# Mutating a minibinder against a HypC-family chaperone

The target is a bacterial hydrogenase formation chaperone of the HypC/HybG/HupF family.

Target sequence: MSCAADTHCITCSDEGLPMRVVAARDDGLALCADEAGAELDVMVDLVGPVTPGDGLLVHAGVALARIA

Starting binder sequence: SPSEEEERRLERRIARVQRAIRTIQERWKEAIRRIREENPDASPEEVERLVERKNRRYENIYERLMSYLQKLMAALAAVRAAQ

Structure prediction before any mutation:
Amino acid sequence: MSCAADTHCITCSDEGLPMRVVAARDDGLALCADEAGAELDVMVDLVGPVTPGDGLLVHAGVALARIA
Amino acid sequence: SPSEEEERRLERRIARVQRAIRTIQERWKEAIRRIREENPDASPEEVERLVERKNRRYENIYERLMSYLQKLMAALAAVRAAQ
């Protein structure tokens, strides 16, 4: 297993990719960016309203949790 | 009309959640398959623990998406009934 010794491994896709909110959109979407700057629209319905700068864990285009 | 616009908005949102559920299910199958490939020397007990951890994670995601889908379906039914 190549993940770090802690319980959080950002390279393990099933735990989610950390992303930052770039812009809230309408209709339950937000534009988010990963650490490399790659952007995608993310469904944020499960975590509720977001604002630019919010950190999210994203899997399969779905925000699963907020992060610091 | 406003109610027809809301109905279409809900239909698009429902379709989006349904696609997310399908993607999650495919990722779940792949995650379980990879456990055995990535841990060829693991005992059956170790494999079972790894599988159970993955199942718990994906079951949580799946149930949250399904619960939200049910809410959207109820909202769509209400909009249609009000027309």

Nothing here was measured at the bench: every structure and every effect on binding is a computed prediction.

1. With the starting design as the baseline, what happens on changing binder Arg16 to His in the first helix? Predicted affinity decreases. Arg16 forms a salt bridge with target Asp27, hydrogen-bonds to its backbone and rests against target Leu29. The mutant cannot be placed reliably on the target, but a shorter, mostly neutral histidine probably cannot keep these interactions.

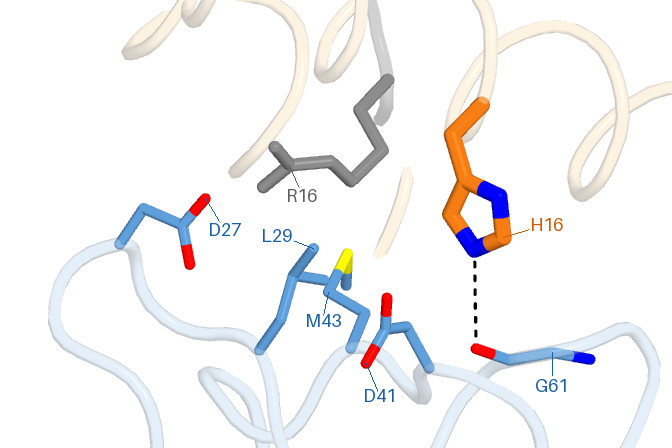
Arg16 to His, with the old side chain gray, the new one orange, and target residues, including Asp27 and Leu29, blue. Only one of the repeated predictions is pictured each time, with dashes for its possible hydrogen bonds; the description keeps to bonds found in a majority of the models.

2. How does a larger ring fare, with binder Arg16 to Tyr? Computed binding goes down. Tyrosine can donate a hydrogen bond, but it has no positive charge to offer target Asp27. That may be the cost, although the mutant's position is too uncertain to show it.

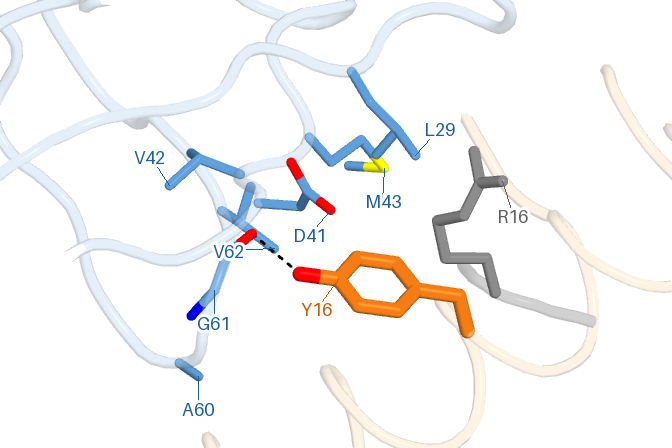
Arg16 to Tyr, with target Leu29, Met43 and Val62.

3. In the binder's second helix, what does Tyr68 to Ser do? The mutant is predicted to bind worse. Tyr68 lies against target Asp45 and hydrogen-bonds to it. Serine's contacts are unresolved; it keeps a hydroxyl, but is probably too small to cover the same surface.

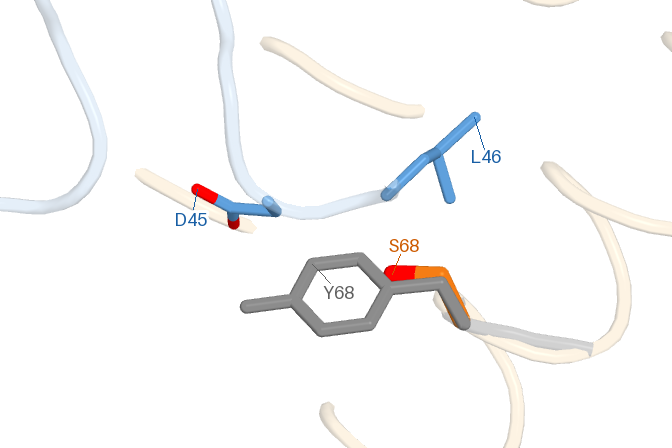
Tyr68 to Ser, overlaid on the earlier pose, with target Asp45 and Leu46.

4. Does binder Arg9 to Lys, early in the first helix, make a difference? Predicted affinity is about the same, and the baseline keeps arginine. Arg9 leans on target Asp27, whereas lysine only grazes it. Either this contact matters little or retaining the positive charge is enough.

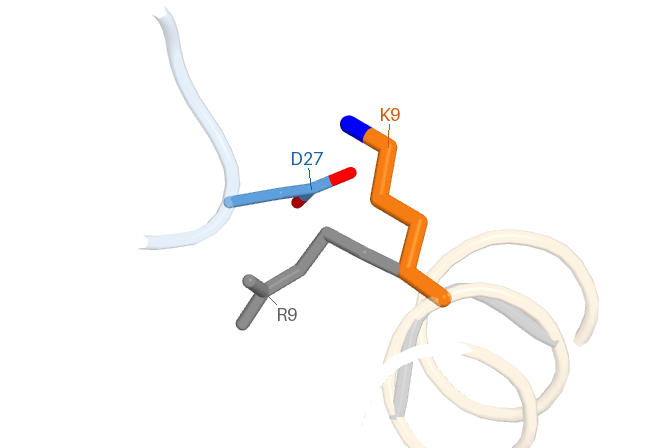
Arg9 to Lys beside target Asp27, with the old binder overlaid on the new pose.

5. What follows from binder Val17 to Gly in the first helix? Computed binding goes down. Val17 makes a hydrophobic contact with target Met43, and no dependable arrangement emerges for the mutant. Glycine removes the side chain and tends to destabilize helices, so either effect could be responsible.

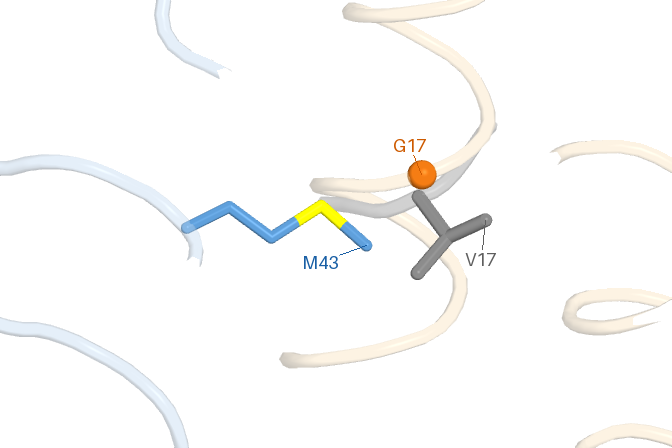
Val17 to Gly, with target Met43.

6. What is the effect of binder Leu65 to Val in the second helix? Predicted affinity decreases. Leu65 sits against target Leu46. Valine's placement is uncertain, but it is shorter and branches nearer the backbone, so it may fall short of that partner.

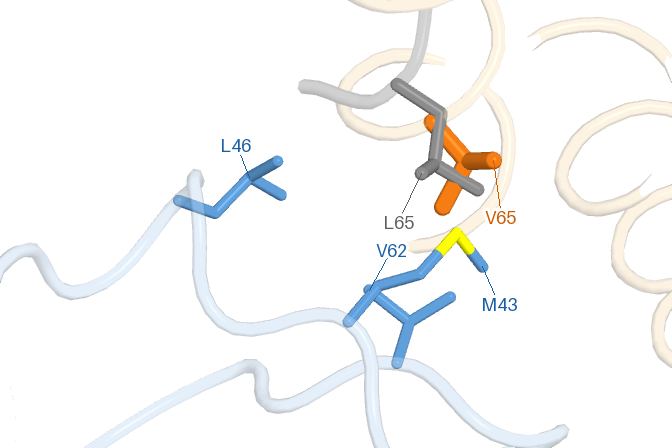
Leu65 to Val, with target Met43, Leu46 and Val62.

7. How does the binder respond to Ile24 to Ala in its first helix? It is predicted to bind worse. Ile24 touches target Ala60, and trimming it to a methyl group plausibly leaves a gap. The modelled complex is too doubtful to confirm this.

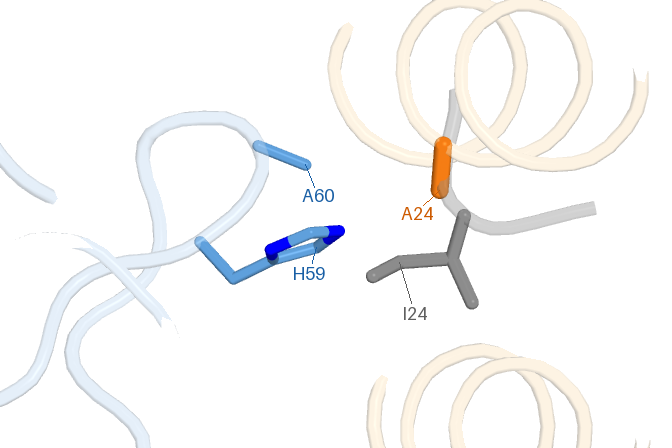
Ile24 to Ala, with target His59 and Ala60.

8. What about an isomer, binder Ile24 to Leu? Computed binding goes down. Leucine offers target Ala60 the same greasy bulk, yet the mutant finds no well-defined position. Size and hydrophobicity alone therefore seem insufficient here, and shape may matter.

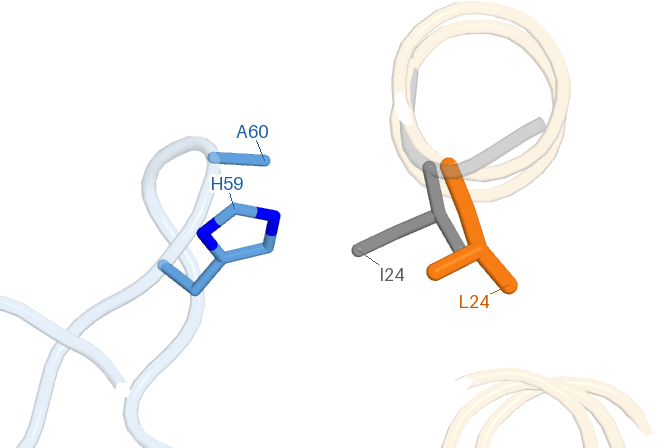
Ile24 to Leu, overlaid on the earlier pose, with target His59 and Ala60.

9. What does binder Leu65 to Trp do? Predicted affinity decreases sharply. A bulky indole replaces the leucine that meets target Leu46. Crowding is a reasonable inference, though there is no trustworthy structure in which to see a clash.

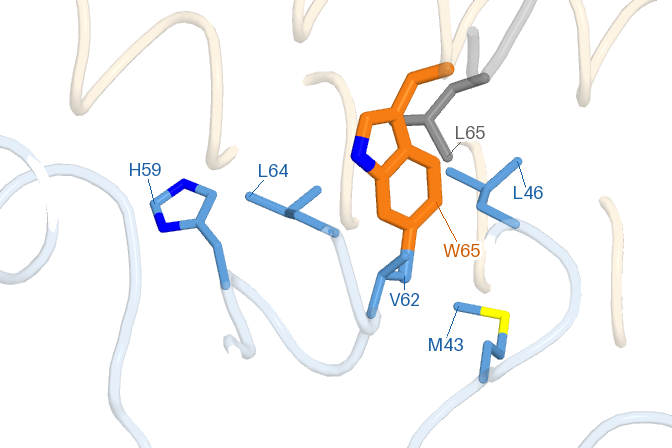
Leu65 to Trp, with target Met43, Leu46, Val62 and Leu64.

10. What comes of removing a hydroxyl in the second helix, with binder Tyr58 to Phe? The mutant is predicted to bind worse. Tyr58 lies against target Asp14 and His59 without an assigned hydrogen bond, and phenylalanine cannot be located with confidence. The contacts do not explain this result.

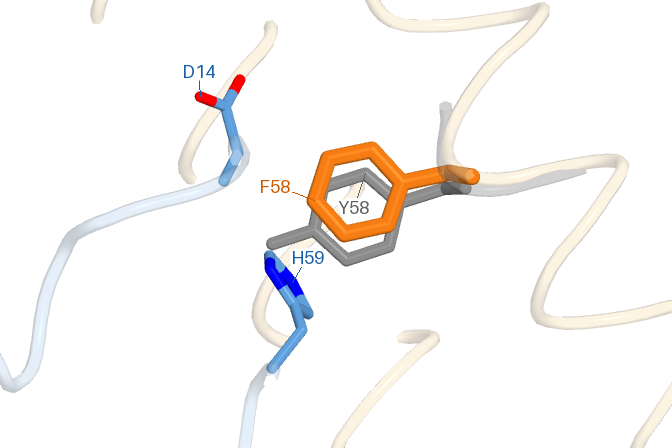
Tyr58 to Phe, with target Asp14 and His59.

11. How does a flexible chain do, with binder Arg16 to Met? Computed binding goes down. Methionine could in principle reach target Leu29, but it cannot form a salt bridge with target Asp27, and its actual contacts are unclear. Together, the His, Tyr and Met mutations suggest that this site favors arginine's combination of reach, charge and hydrogen bonding.

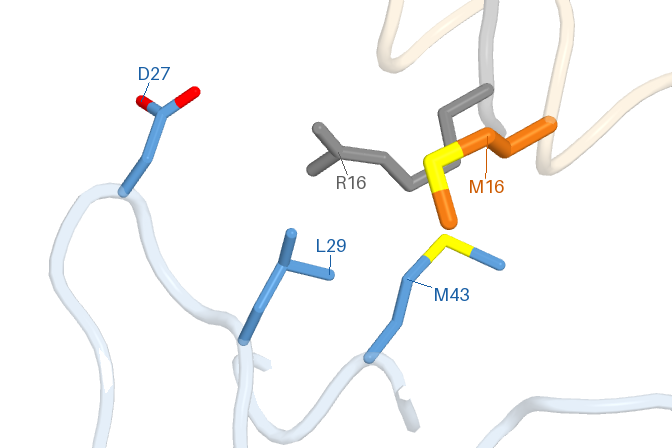
Arg16 to Met, with target Asp27, Leu29 and Met43.

12. One helical turn earlier, what is the result of binder Arg13 to His? Predicted affinity decreases. Arg13 rests on target Asp27 and forms salt bridges with both it and target Asp45. The mutant has no secure placement, but a short, rigid ring may reach this acidic surface less well than a long, flexible chain.

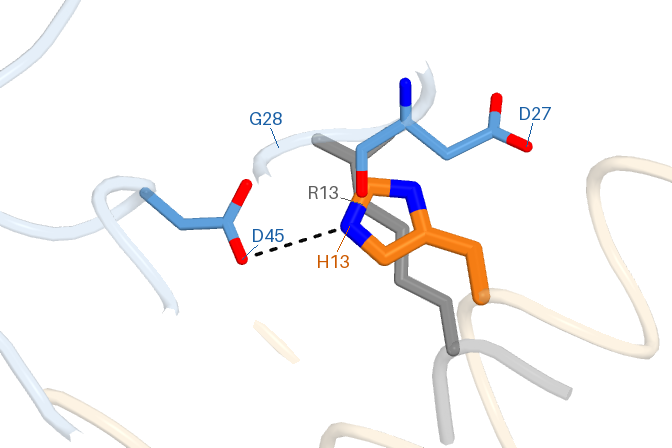
Arg13 to His, with target Asp27, Gly28 and Asp45.

13. Where does binder Leu65 to Met lead? The design is predicted to bind worse. Whether methionine keeps leucine's contact with target Leu46 is unresolved. Since smaller, larger and more flexible replacements all lose ground, the site appears to favor leucine's particular shape.

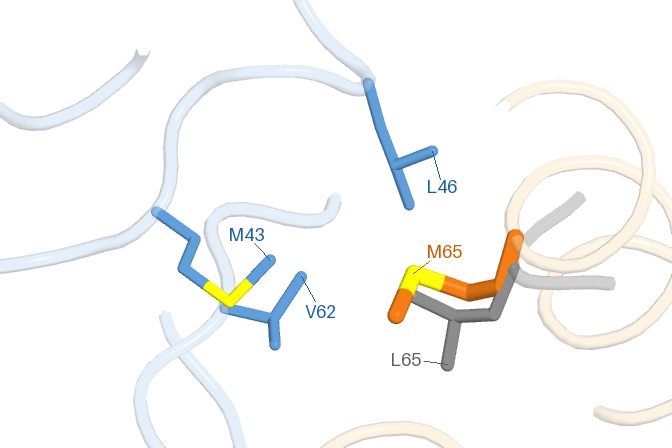
Leu65 to Met, with target Met43, Leu46 and Val62.

14. Next door in the second helix, what does binder Arg64 to Met change? Computed binding goes down. Arg64 lies along target Leu46 and hydrogen-bonds to the backbone of target Leu64. Methionine mimics the nonpolar stem but lacks the hydrogen-bond donor at the tip, a likely cost that the poorly defined complex cannot confirm.

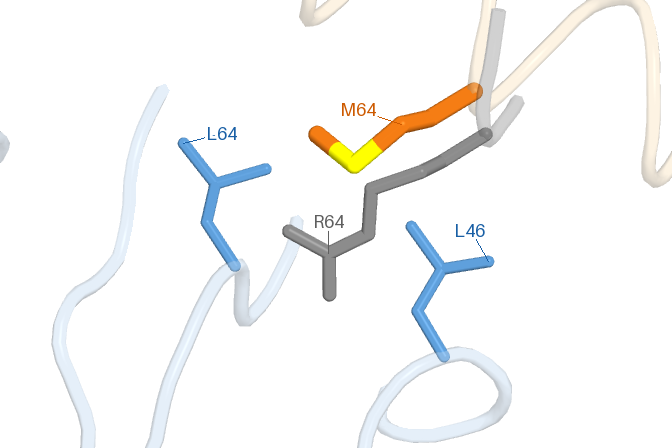
Arg64 to Met, with target Leu46 and Leu64.

15. What if the binder's first helix takes Arg13 to His, Ile24 to Phe and Arg27 to Tyr together? Predicted affinity decreases. In the baseline, Arg13 pairs with target Asp27 and Asp45, Ile24 meets target Ala60, and Arg27 just brushes target His59. None of the new side chains can be placed reliably. His13 is unfavorable alone in step 12 and may contribute, but the effects of its companions cannot be separated.

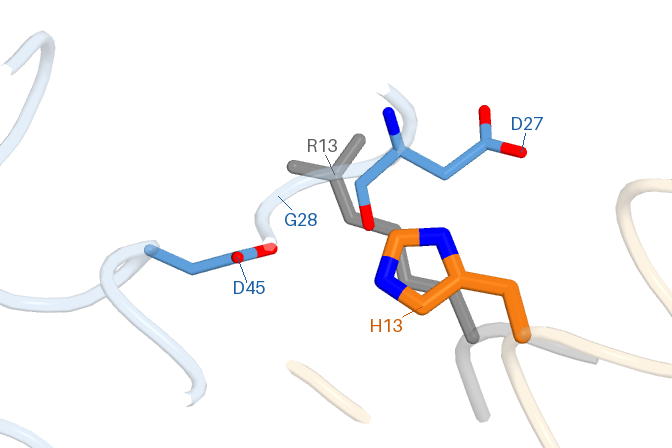
Arg13 to His, with target Asp27, Gly28 and Asp45.

16. What if the same helix takes Ala20 to Phe and Ile24 to Glu? Computed binding goes up, and both mutations enter the baseline. Binder Ala20 scarcely reaches target Val62, whereas Phe20 settles against target Ala60 and Val62. Binder Glu24 trades isoleucine's contact with target Ala60 for packing and a hydrogen bond with target His59. The ring plausibly fills unused nonpolar space while the carboxylate finds a polar partner, but neither mutation is tested alone, so neither can take the credit.

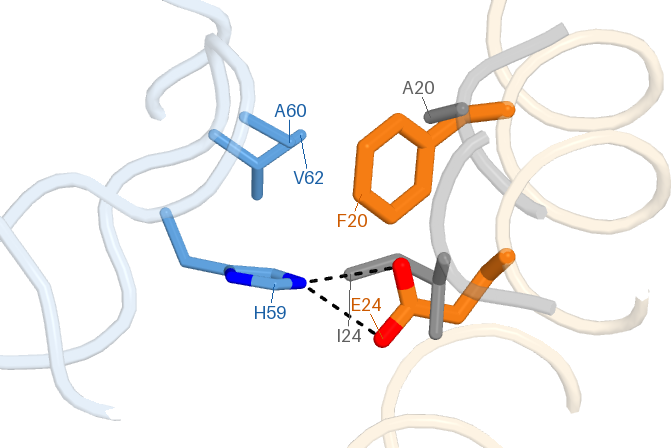
Ala20 to Phe and Ile24 to Glu, with target His59, Ala60 and Val62.

17. On this baseline, how does binder Tyr68 to Leu fare? Predicted affinity increases, and the mutation is kept. Tyr68 at this stage touches target Asp45 without its earlier hydrogen bond. Leu68 keeps that contact and adds target Leu46, while elsewhere binder Arg57 loses its packing against target Glu15. Set beside serine in step 3, this suggests that well-placed nonpolar bulk matters more here than a hydroxyl.

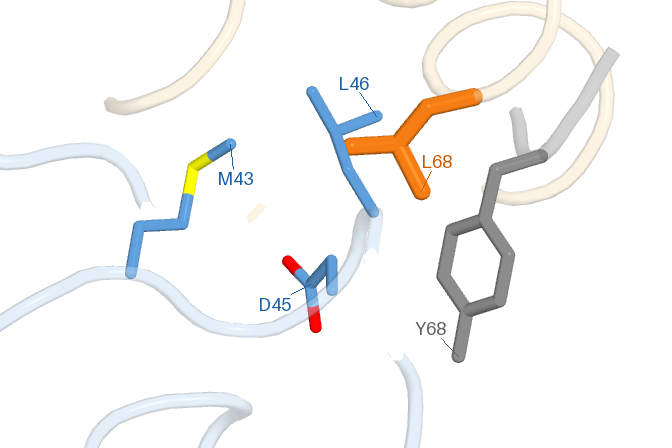
Tyr68 to Leu, with target Met43, Asp45 and Leu46.

18. What happens with binder Arg57 to Phe in the second helix? The mutant is predicted to bind better and becomes the baseline. Arg57 lies against target Asp14 and hydrogen-bonds to its backbone; Phe57 instead nestles against target Glu15, His59 and Leu64. Binder Lys54 also gains a hydrogen bond to the backbone of target Thr11 and a salt bridge with target Glu15. Broader packing by the ring, with lysine serving the nearby acid, probably outweighs the lost hydrogen bond.

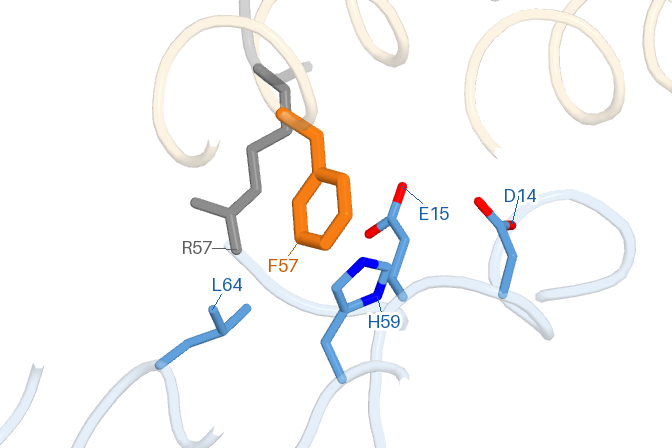
Arg57 to Phe, with target Asp14, Glu15, His59 and Leu64.

19. What results from Arg13 to Met and Arg27 to Leu in the binder's first helix, with Arg53 to His in its second? Computed binding goes up, and all three are carried forward. Met13 keeps the contact with target Asp27 but gives up a salt bridge with target Asp45. Arg27 rests on target Ala60, whereas Leu27 only skims target His59 and Ala60. His53 replaces a salt bridge to target Glu15 with a hydrogen bond and packing.

Other contacts shift too. Binder Phe20 leaves target Ala60 and gains target Met43 and Gly61. Binder Leu68 also reaches target Met43 as binder Val17 loses it, and binder Glu24 no longer packs against target His59. A closer fit around target Met43 may compensate for the lost salt bridges, but no single mutation is isolated as the cause.

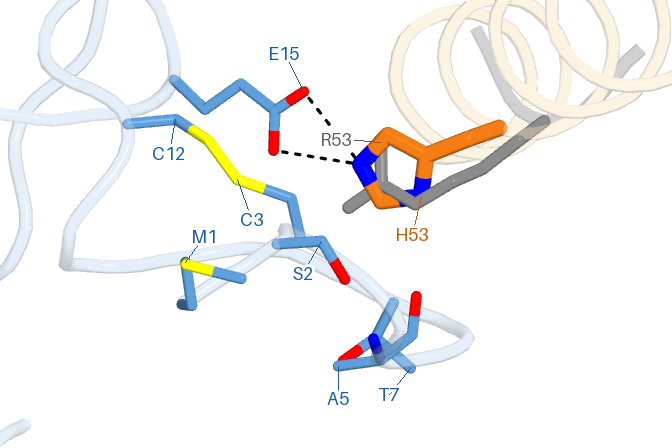
Arg53 to His, with target residues including Cys3, Thr7, Cys12 and Glu15.

The design from step 19 is the best overall. It has a confidently modelled interface and is predicted to bind far better than the starting design.

Final binder sequence: SPSEEEERRLERMIARVQRFIRTEQELWKEAIRRIREENPDASPEEVERLVEHKNRFYENIYERLMSLLQKLMAALAAVRAAQ

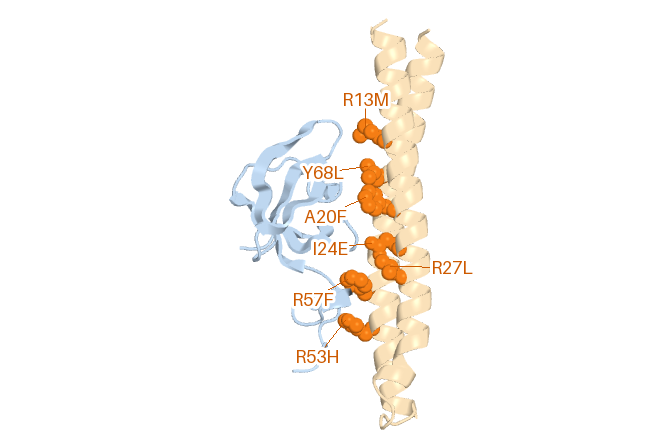
The final complex, with the target pale blue, the binder pale orange and side chains that differ from the start as orange spheres.

The predictions favor a binder whose two helices cover the target's Met43, Leu46, Val62 and Leu64 with well-fitted nonpolar side chains. On the binder, that means phenylalanine at 57, leucine at 65 and 68, and Phe20, introduced together with Glu24. Binder Ile61 also lies against target His59 and Leu64, though it is never varied.

Around this patch, the predictions favor specific polar partners. Binder Arg16 and Arg64 hydrogen-bond to the target backbone at Asp27 and Leu64, respectively. Binder Glu24 hydrogen-bonds to target His59, which binder Tyr58 also touches. Binder His53 and Lys54 engage the target's acidic Asp14 and Glu15 region, while binder Arg9 and Arg12 pair with target Asp27.

The computed results argue against replacing binder Arg16 or Arg64 with the neutral residues tried, shrinking positions 17, 24 or 68 to very small ones, reshaping Leu65, or introducing His13, Leu24 or Phe58. Yet this acidic target does not appear to need arginine everywhere: the best design gives it up at binder positions 13, 27, 53 and 57, combining broader packing with selected polar contacts.